# Designing a minibinder against a PaaI family thioesterase

The target was a PaaI family thioesterase from Alcaligenaceae, possibly a single domain of the protein.

Target sequence: MTRSVDPDDTNWRERSVPGLMDTLGPLLSKKDGDQWLYGLRIRQEHLNPFNIVHGGTITTLMDQTVSVVAWAHTHKSPCVTVQLNVSFLGSARLGDLLVASGRVVKATGSLLFVEGHIMVNENVIATAQGVMKRVNPN

The site ran from the target's basic R13 and R15, across a largely nonpolar patch around V17, V68 and W71, to the loop carrying K76 and the C-terminal stretch from K133 onward. A helical binder of 72 residues met it mainly through its second and third helices.

Starting binder: MTYEEQFRKILREEPDEENRDWKVYLLGFKAMKDWSEKYHRPADPFNPGFQAWMRAVYRAYRKAEKEVEAER

Computed backbone of the complex, before any changes:
């Protein structure tokens, strides 16, 4: 039994983020209450030579996700990534929609401890733990 | 336009919450780029001058936000 999610059946919006994310993009986003969800439709350019989603593609979407999550948590204070540890738990194929989400686990001073995951349908394909730093401490 | 004026314009003129939030997010990136261009240095989150610049940008956002909220 095969399941798929069509992002065109939801309130996904295309977003521009100058630089690497736009190169892989368009980034898809939607805000659900006070949370952000992100999406990336897998194209040929996102795959490694074995036709599996590239770890770099996964890491780019993960970093973007936890970055905006931290930004929103800090009342829109700019943050940068200090550490991002990604576990690659599954694969994605051409045409899949990656769906990313994240949360702030703990915020202390200028540091935010975050986690995230990326799904294809109901399958977790990656998890991450990270540390974000507010650029403007205090 | 100052950053405060740019934030205020976004907050007043963009009626859709998600688009408004995204425009605010991207203006933060522009401010980082502006610093880098002005000082001919890569944006460095550990540089005290960059931190002070981005603190001023954040304060500009907060001031604009409070003004627009008071207009409701």
């Amino acid at each position: 039994m095969t399941r798929s999610v069509d992002p065109d059946d939801t309130n996904w919006r295309e977003r521009s983020v100058p630089g690497l994310m736009d190169t892989l993009g368009p980034l898809l986003s939607k805000k659900d209450g006070d949370q952000w969800l992100y999406g990336l439709r897998i194209r040929q350019e996102h795959l490694n030579p074995f036709n599996i989603v590239h770890g770099g593609t996964i890491t780019t979407l993960m970093d973007q996700t936890v970055s905006v999550v931290a930004w929103a948590h800090t009342h829109k204070s700019p943050c940068v990534t200090v550490q991002l540890n990604v576990s690659f738990l599954g694969s994605a194929r051409l045409g899949d929609l990656l769906v990313a989400s994240g949360r702030v686990v703990k915020a202390t001073g200028s540091l935010l401890f975050v986690e995230g995951h990326i799904m294809v349908n109901e399958n977790v394909i990656a998890t991450a733990q990270g540390v974000m730093k507010r650029v403007n401490p205090n | 336009m100052t950053y405060e004026e740019q934030f205020r314009k976004i907050l007043r003129e963009e009626p859709d919450e998600e688009n408004r939030d995204w425009k605010v997010y991207l203006l933060g990136f522009k401010a980082m780029k502006d610093w880098s261009e002005k000082y001919h240095r890569p944006a460095d989150p550990f540089n005290p001058g960059f931190q002070a610049w981005m603190r001023a940008v954040y304060r500009a956002y907060r001031k604009a936000e409070k003004e627009v909220e008071a207009e409701r």

All structures and binding changes described here were computed predictions, not observations. Each candidate was built on the working design, meaning the best one so far. Replaced residues always belong to the binder, and the partners they touch to the target.

1. The first candidate carried N19→E/W22→N in helix 2. N19 had hydrogen-bonded to target R13 and R15, while W22 lay among R15, V17, L27, W36, Y38 and V68 and bonded to the S16 backbone. What the pair did to predicted binding was reduce it sharply. E19 only grazed R13, and N22 kept just R15. Stripping the indole from its nonpolar surroundings was the likeliest cost, though either replacement could have contributed.

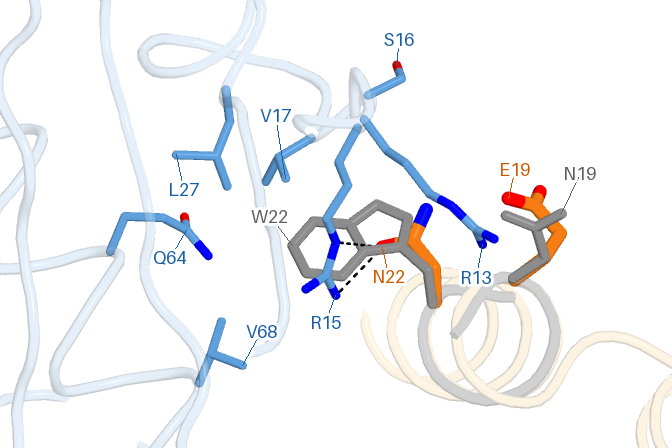
N19→E/W22→N near target R13, R15, V17 and V68, with old side chains gray, new ones orange and target residues blue. These views use one predicted model apiece and draw its polar contacts as dashes; a bond that most other predictions lack is treated as absent in the text.

2. In E18→N/P45→I, the helix 2 glutamate had formed salt bridges with target R13 and R15 and contacted K31, and the loop proline had rested on V80. The modelled interaction became weaker. N18 touched only W36, while I45 still met V80, so the missing charge pairs seemed the more probable cause.

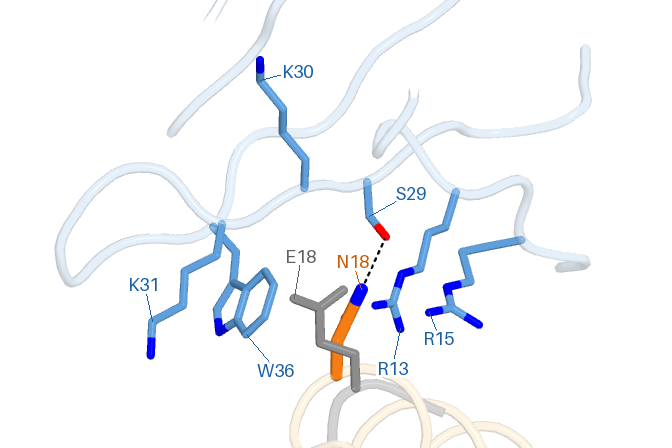
E18→N beside target R13, R15, K31 and W36.

3. D16→E/Y25→K changed a loop aspartate paired with target R13 and a helix 2 tyrosine that bonded to Q64 and leaned on V68 and W71. Predicted engagement was greatly reduced. E16 kept the salt bridge, although binder E18 and N19 lost some contact with R13. K25 reached V68 and W71 but not Q64, suggesting that a flexible cation was a poor substitute for the phenol ring.

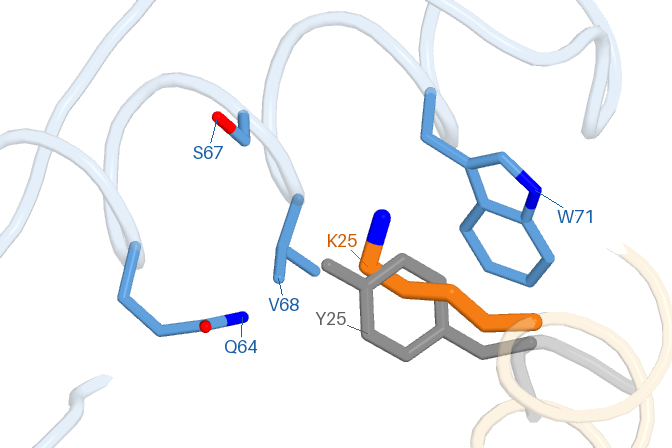
Y25→K with target Q64, V68 and W71.

4. L26→I/F29→L altered helix 2 where L26 had only brushed target S16 and P18 and F29 had no consistent partner. By the calculation, the pair should raise affinity, and it entered the working design. I26 settled against V17, which L29 touched lightly. The β-branched isoleucine may have fitted that valine better, but neither replacement was tested alone.

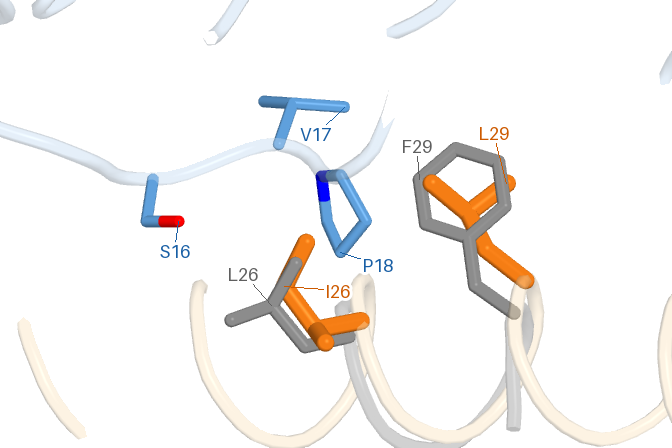
L26→I/F29→L next to target S16, V17 and P18.

5. Next came D21→N/Y58→A. D21 in helix 2 had formed a salt bridge with target K76, and Y58 in helix 3 had lain along K76 and S77, bonding to the H75 backbone. With these replacements, affinity was expected to decrease. N21 hydrogen-bonded to K76 and touched W71, while A58 scarcely reached N136. Losing both a charge and a ring probably loosened the hold on the K76 loop.

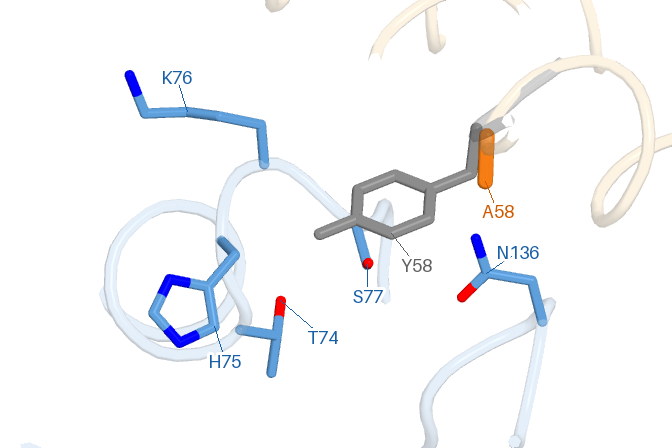
Y58→A alongside target H75, K76, S77 and N136.

6. I26→D/M32→H replaced the helix 2 isoleucine on target V17 and a methionine that skimmed P78, V80 and V135. The effect on computed binding was a large reduction. D26 and H32 made only glancing contact with S16 and P78 respectively, and binder W22 and Y58 lost their hydrogen bonds to the target backbone. Polar groups plausibly suited these greasy surfaces badly, especially a carboxylate, which is costly to desolvate.

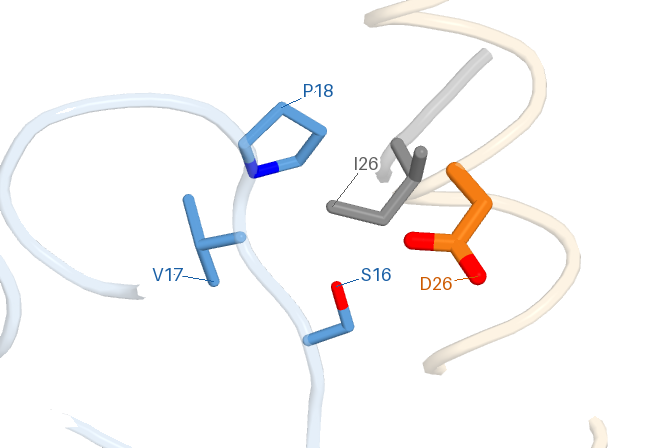
I26→D near target S16, V17 and P18.

7. F46→I/Y61→E exchanged aromatics that lay against target lysines, loop residue F46 on K133 and helix 3 residue Y61 on K76. This made the predicted interaction weaker. Both new side chains hardly met their lysines, although binder E65 gained a salt bridge to K76. A broad ring may have covered the lysine methylenes better.

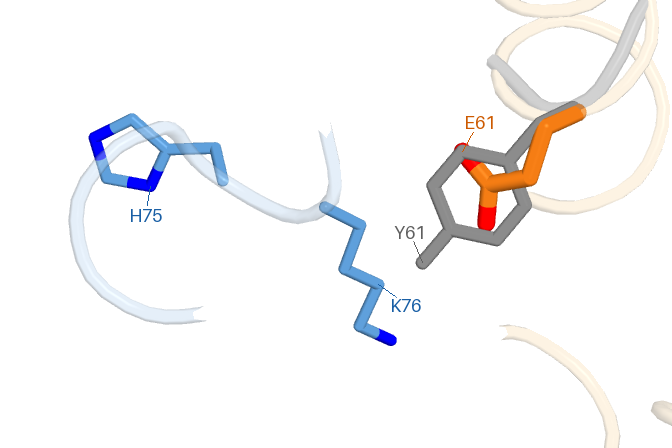
Y61→E beside target H75 and K76.

8. In D16→L/R62→N, the loop aspartate had paired with target R13, while the helix 3 arginine only grazed H75. Modelled engagement fell far below that of the working design. The candidate could not be placed reliably on the target, so no new contacts could be read. Loss of the R13 salt bridge was a possible cause, but only a conjecture.

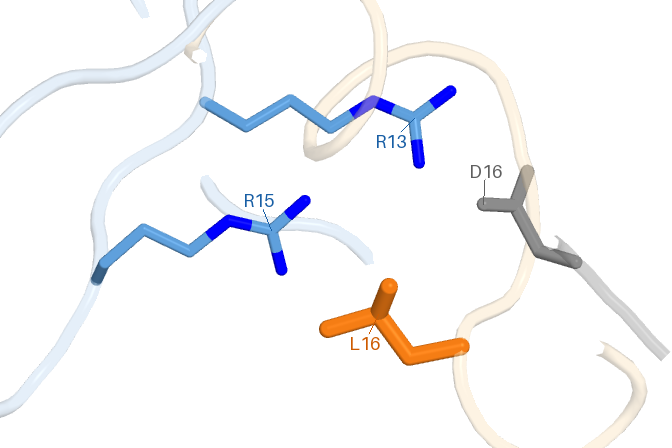
D16→L near target R13 and R15, with the candidate superposed on the working design's pose.

9. M32→A/M54→F involved a helix 2 methionine loosely touching target P78, V80 and V135, and a helix 3 methionine seated on P78 and V135. In silico, the pair should lower affinity. A32 had no lasting contact, whereas F54 kept both partners. The contacts explained little, although alanine may have left a gap that the rigid ring could not fill.

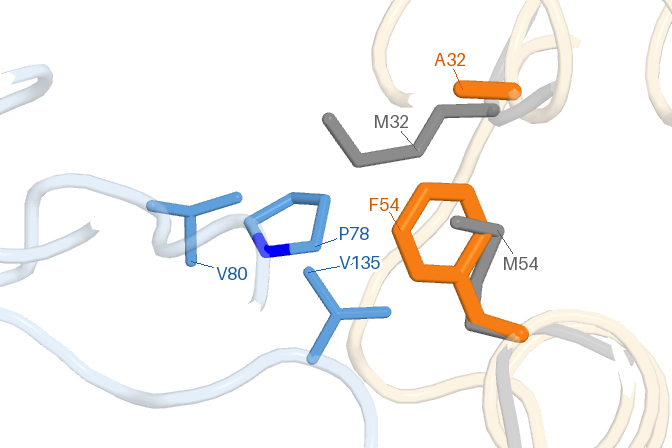
M32→A/M54→F with target P78, V80 and V135.

10. G28→Q/Q51→E changed a helix 2 glycine with no regular partner and a helix 3 glutamine resting on target P137. Affinity was predicted to increase, and both replacements were carried forward. Q28 hydrogen-bonded to W71 and the K76 backbone and lay against P78. E51 kept P137 and added a salt bridge to K133. Each apparently satisfied polar groups on the target, and their shares could not be separated.

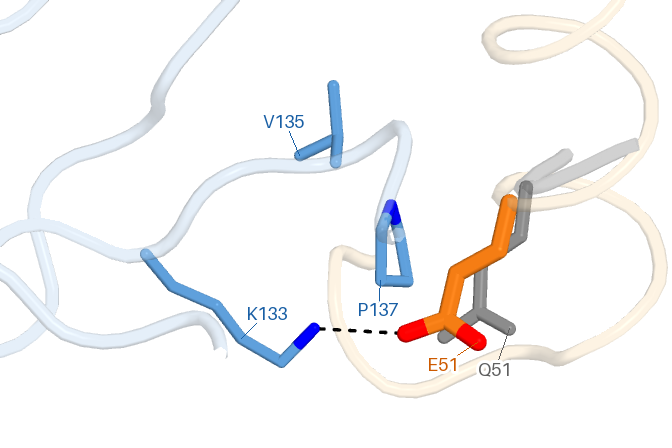
Q51→E among target K133, V135 and P137.

11. N19→D/Y25→G revisited the asparagine bonded to target R13 and R15 and the tyrosine on Q64, V68 and W71. What this did to modelled binding was reduce it. D19 formed salt bridges with both arginines, but G25 only brushed W71, and binder V24 and I26 lost their packing. Removing the ring, and putting glycine in a helix, probably did the damage.

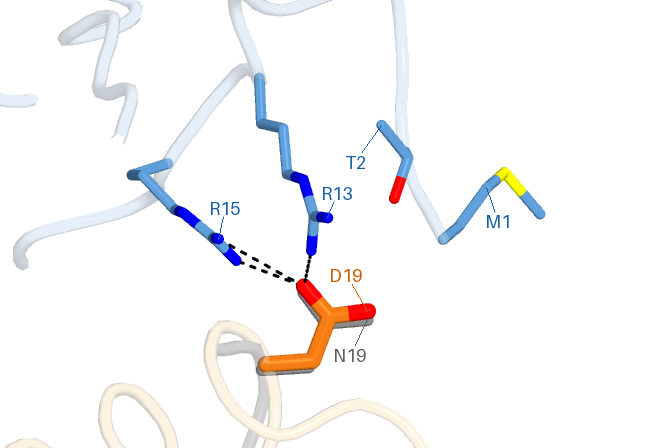
N19→D near target M1, T2, R13 and R15.

12. Y25→R/F50→L replaced the same tyrosine, along with a helix 3 phenylalanine that sat on target V135. The computed interaction was weaker than the working design's. R25 retained V68 and W71 without bonding to Q64, and L50 scarcely met V135. Like lysine, arginine seemed to offer reach without reproducing tyrosine's ring and hydroxyl.

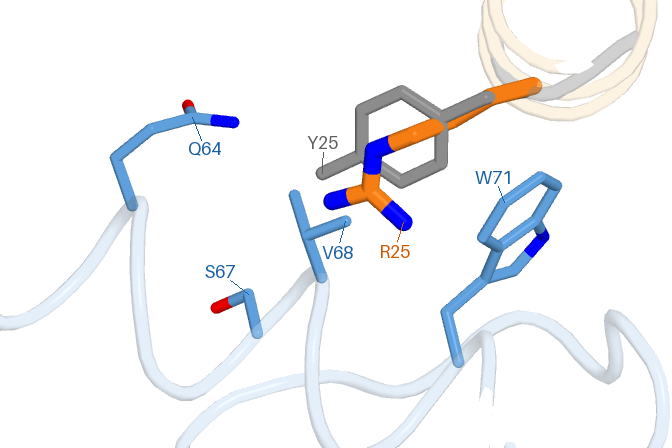
Y25→R beside target Q64, V68 and W71.

13. N19→D/F50→L recombined earlier replacements, at the asparagine on target R13 and R15 and the phenylalanine on V135. Predicted engagement was comparable to the working design's, which was retained. D19 again paired with both arginines and L50 contacted V135, while binder M32 and M54 came away from P78. Unless opposing effects cancelled, both replacements were tolerated, which pointed to Y25 as the main loss in candidates 11 and 12.

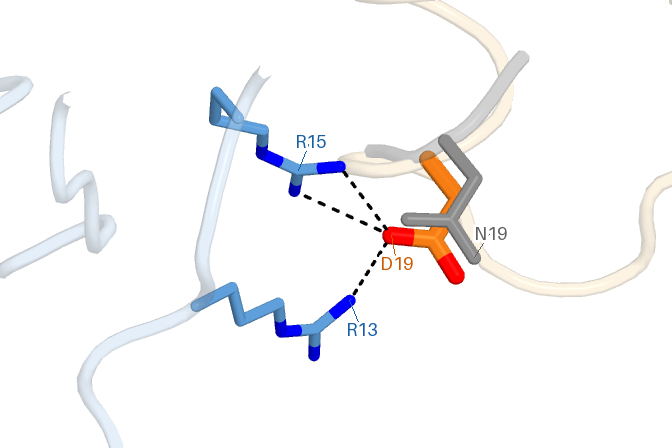
N19→D with target R13 and R15.

14. In V24→T/P45→L, the helix 2 valine had touched target W71, and the loop proline had met V80 and K133, bonding to the latter through its backbone. According to the model, the pair should leave affinity about the same, and it was not adopted. T24 kept W71, and L45 added R134. Binder R55 gained contacts while E51 lost its K133 salt bridge, so gains and losses may have balanced.

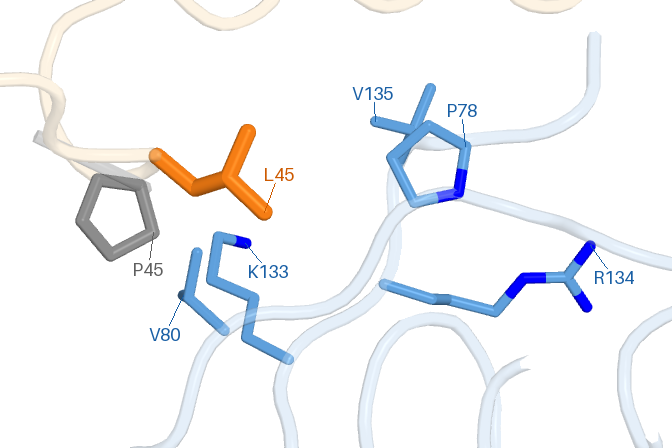
P45→L among target V80, K133 and R134.

15. Y61→F/R62→L changed neighbours in helix 3, the tyrosine lying on target K76 and an arginine that by then had no stable partner. Affinity was expected to increase, and this became the working design. F61 stayed on K76, suggesting that the hydroxyl was dispensable, and L62 lightly touched H75 and P137. Binder R55 also engaged V135 and the N136 backbone, but it had done so in candidate 14 without net benefit, so the contacts did not clearly explain the gain.

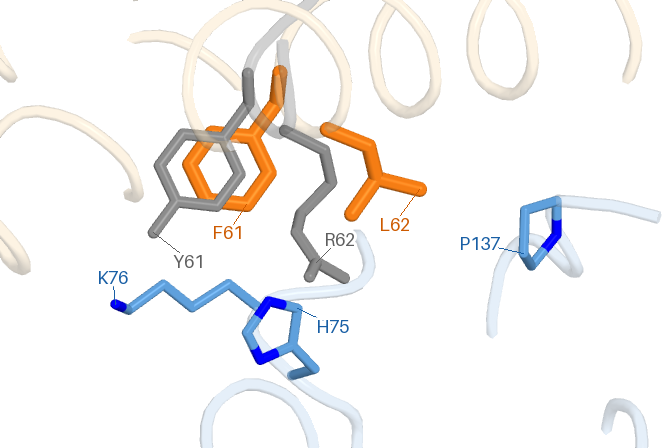
Y61→F/R62→L near target H75, K76 and P137.

16. F50→Y/R55→L, also in helix 3, altered a ring now resting on target V80 and the arginine spanning V135, N136 and P137. It did essentially nothing to predicted binding and was not kept. Y50 remained on V80, L55 retained only P137, and binder Y58 picked up V135. The arginine's bond to the N136 backbone therefore looked expendable.

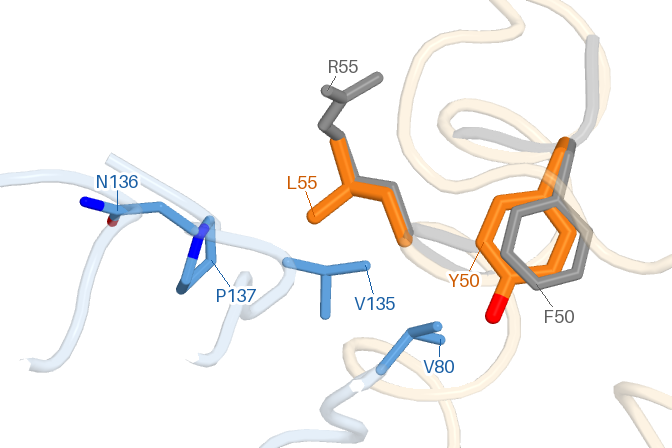
F50→Y/R55→L with target V80, V135, N136 and P137.

17. N19→P/Q28→R replaced the asparagine bonded to target R13 and R15 and the glutamine bonded to W71 and the K76 backbone. This made the modelled interaction much weaker. P19 hardly reached the arginines, and binder D16 lost its R13 salt bridge. R28 lay over W71 and P78, trading the glutamine's hydrogen bonds for one to the C79 backbone. Disruption of either polar network, or both, could have been responsible.

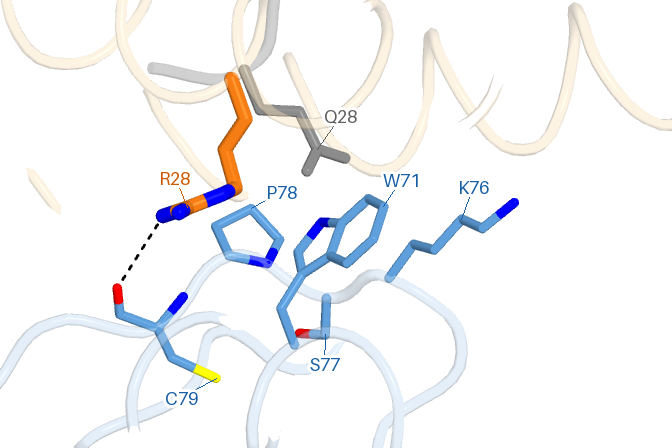
Q28→R beside target W71, K76, P78 and C79.

18. E51→S/E65→K changed helix 3 glutamates, the first paired with target K133 and the second hydrogen-bonded to H75. Computationally, the pair should lower affinity. S51 only skimmed V135 and N136, K65 found no regular partner, and the backbone of binder P45 let go of K133. Removing acids and adding a lysine probably worked against this basic part of the target.

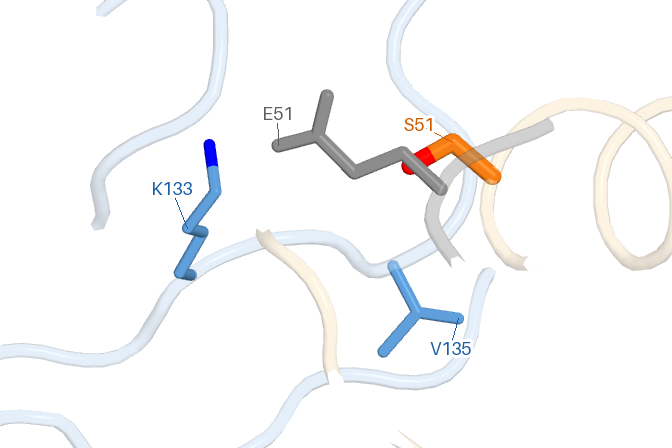
E51→S near target K133 and V135.

19. In W22→D/I26→M, the tryptophan had sat among target R15, V17, L27, Y38 and V68, bonded to the S16 backbone, and the isoleucine had covered V17. Affinity was predicted to decrease. D22 formed a salt bridge with R15 but gave up the other contacts, and M26 shifted to P18. A new charge pair apparently could not repay the lost nonpolar burial.

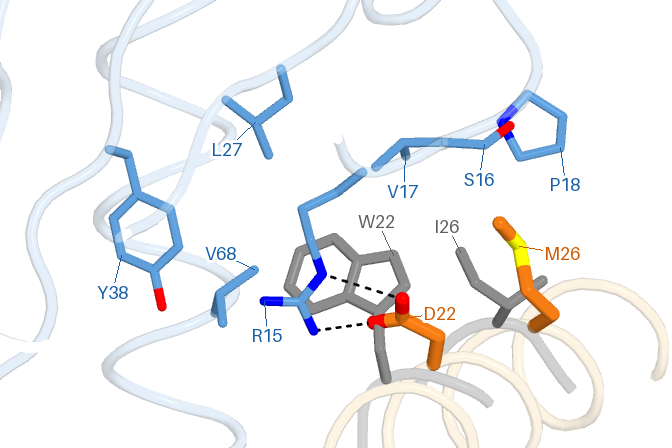
W22→D/I26→M among target R15, V17, P18, L27, Y38 and V68.

The best design overall was candidate 15, carrying L26→I/G28→Q/F29→L/Q51→E/Y61→F/R62→L. It was predicted to bind far better than the starting binder, and its interface was modelled with confidence.

Final binder: MTYEEQFRKILREEPDEENRDWKVYILQLKAMKDWSEKYHRPADPFNPGFEAWMRAVYRAFLKAEKEVEAER

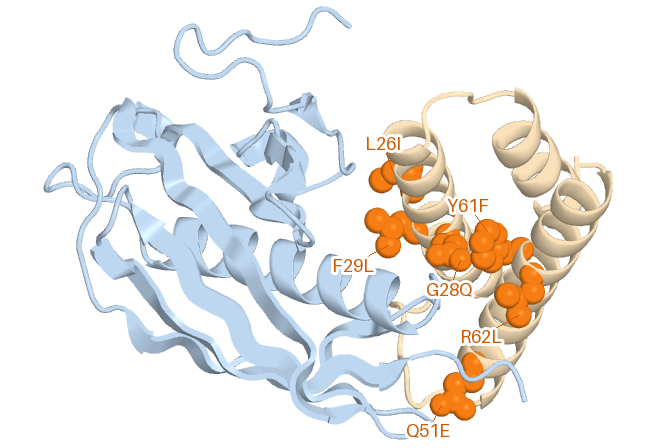
The final complex, with the target pale blue, the binder pale orange and side chains that differ from the start as orange spheres.

Because the replacements came in pairs, the preferences of single positions remain inferences. At the centre, the predictions favored large aromatics on binder helix 2: W22 among target V17, L27, Y38 and V68, and Y25 across V68 and W71 with a hydrogen bond to Q64. They also favored a nonpolar I26 against target V17, introduced together with L29, and a hydrogen-bonding Q28 beside target W71 and K76.

Around that centre, the predictions favored acids facing the target's basic residues: binder D16 and E18 at the R13 and R15 end, D21 at K76, and E51 at K133. Binder position 19 accepted asparagine or aspartate. Rings at binder positions 46, 58 and 61 suited the target's lysines, while positions 24, 50 and 55 tolerated the replacements tried.

The predictions went against candidates that put small or charged residues at binder positions 22 or 25, a carboxylate at 26 or proline at 19, and against those that removed M32 or the peripheral acids and rings. A new salt bridge accompanied a predicted gain only when the aromatic contacts were left in place.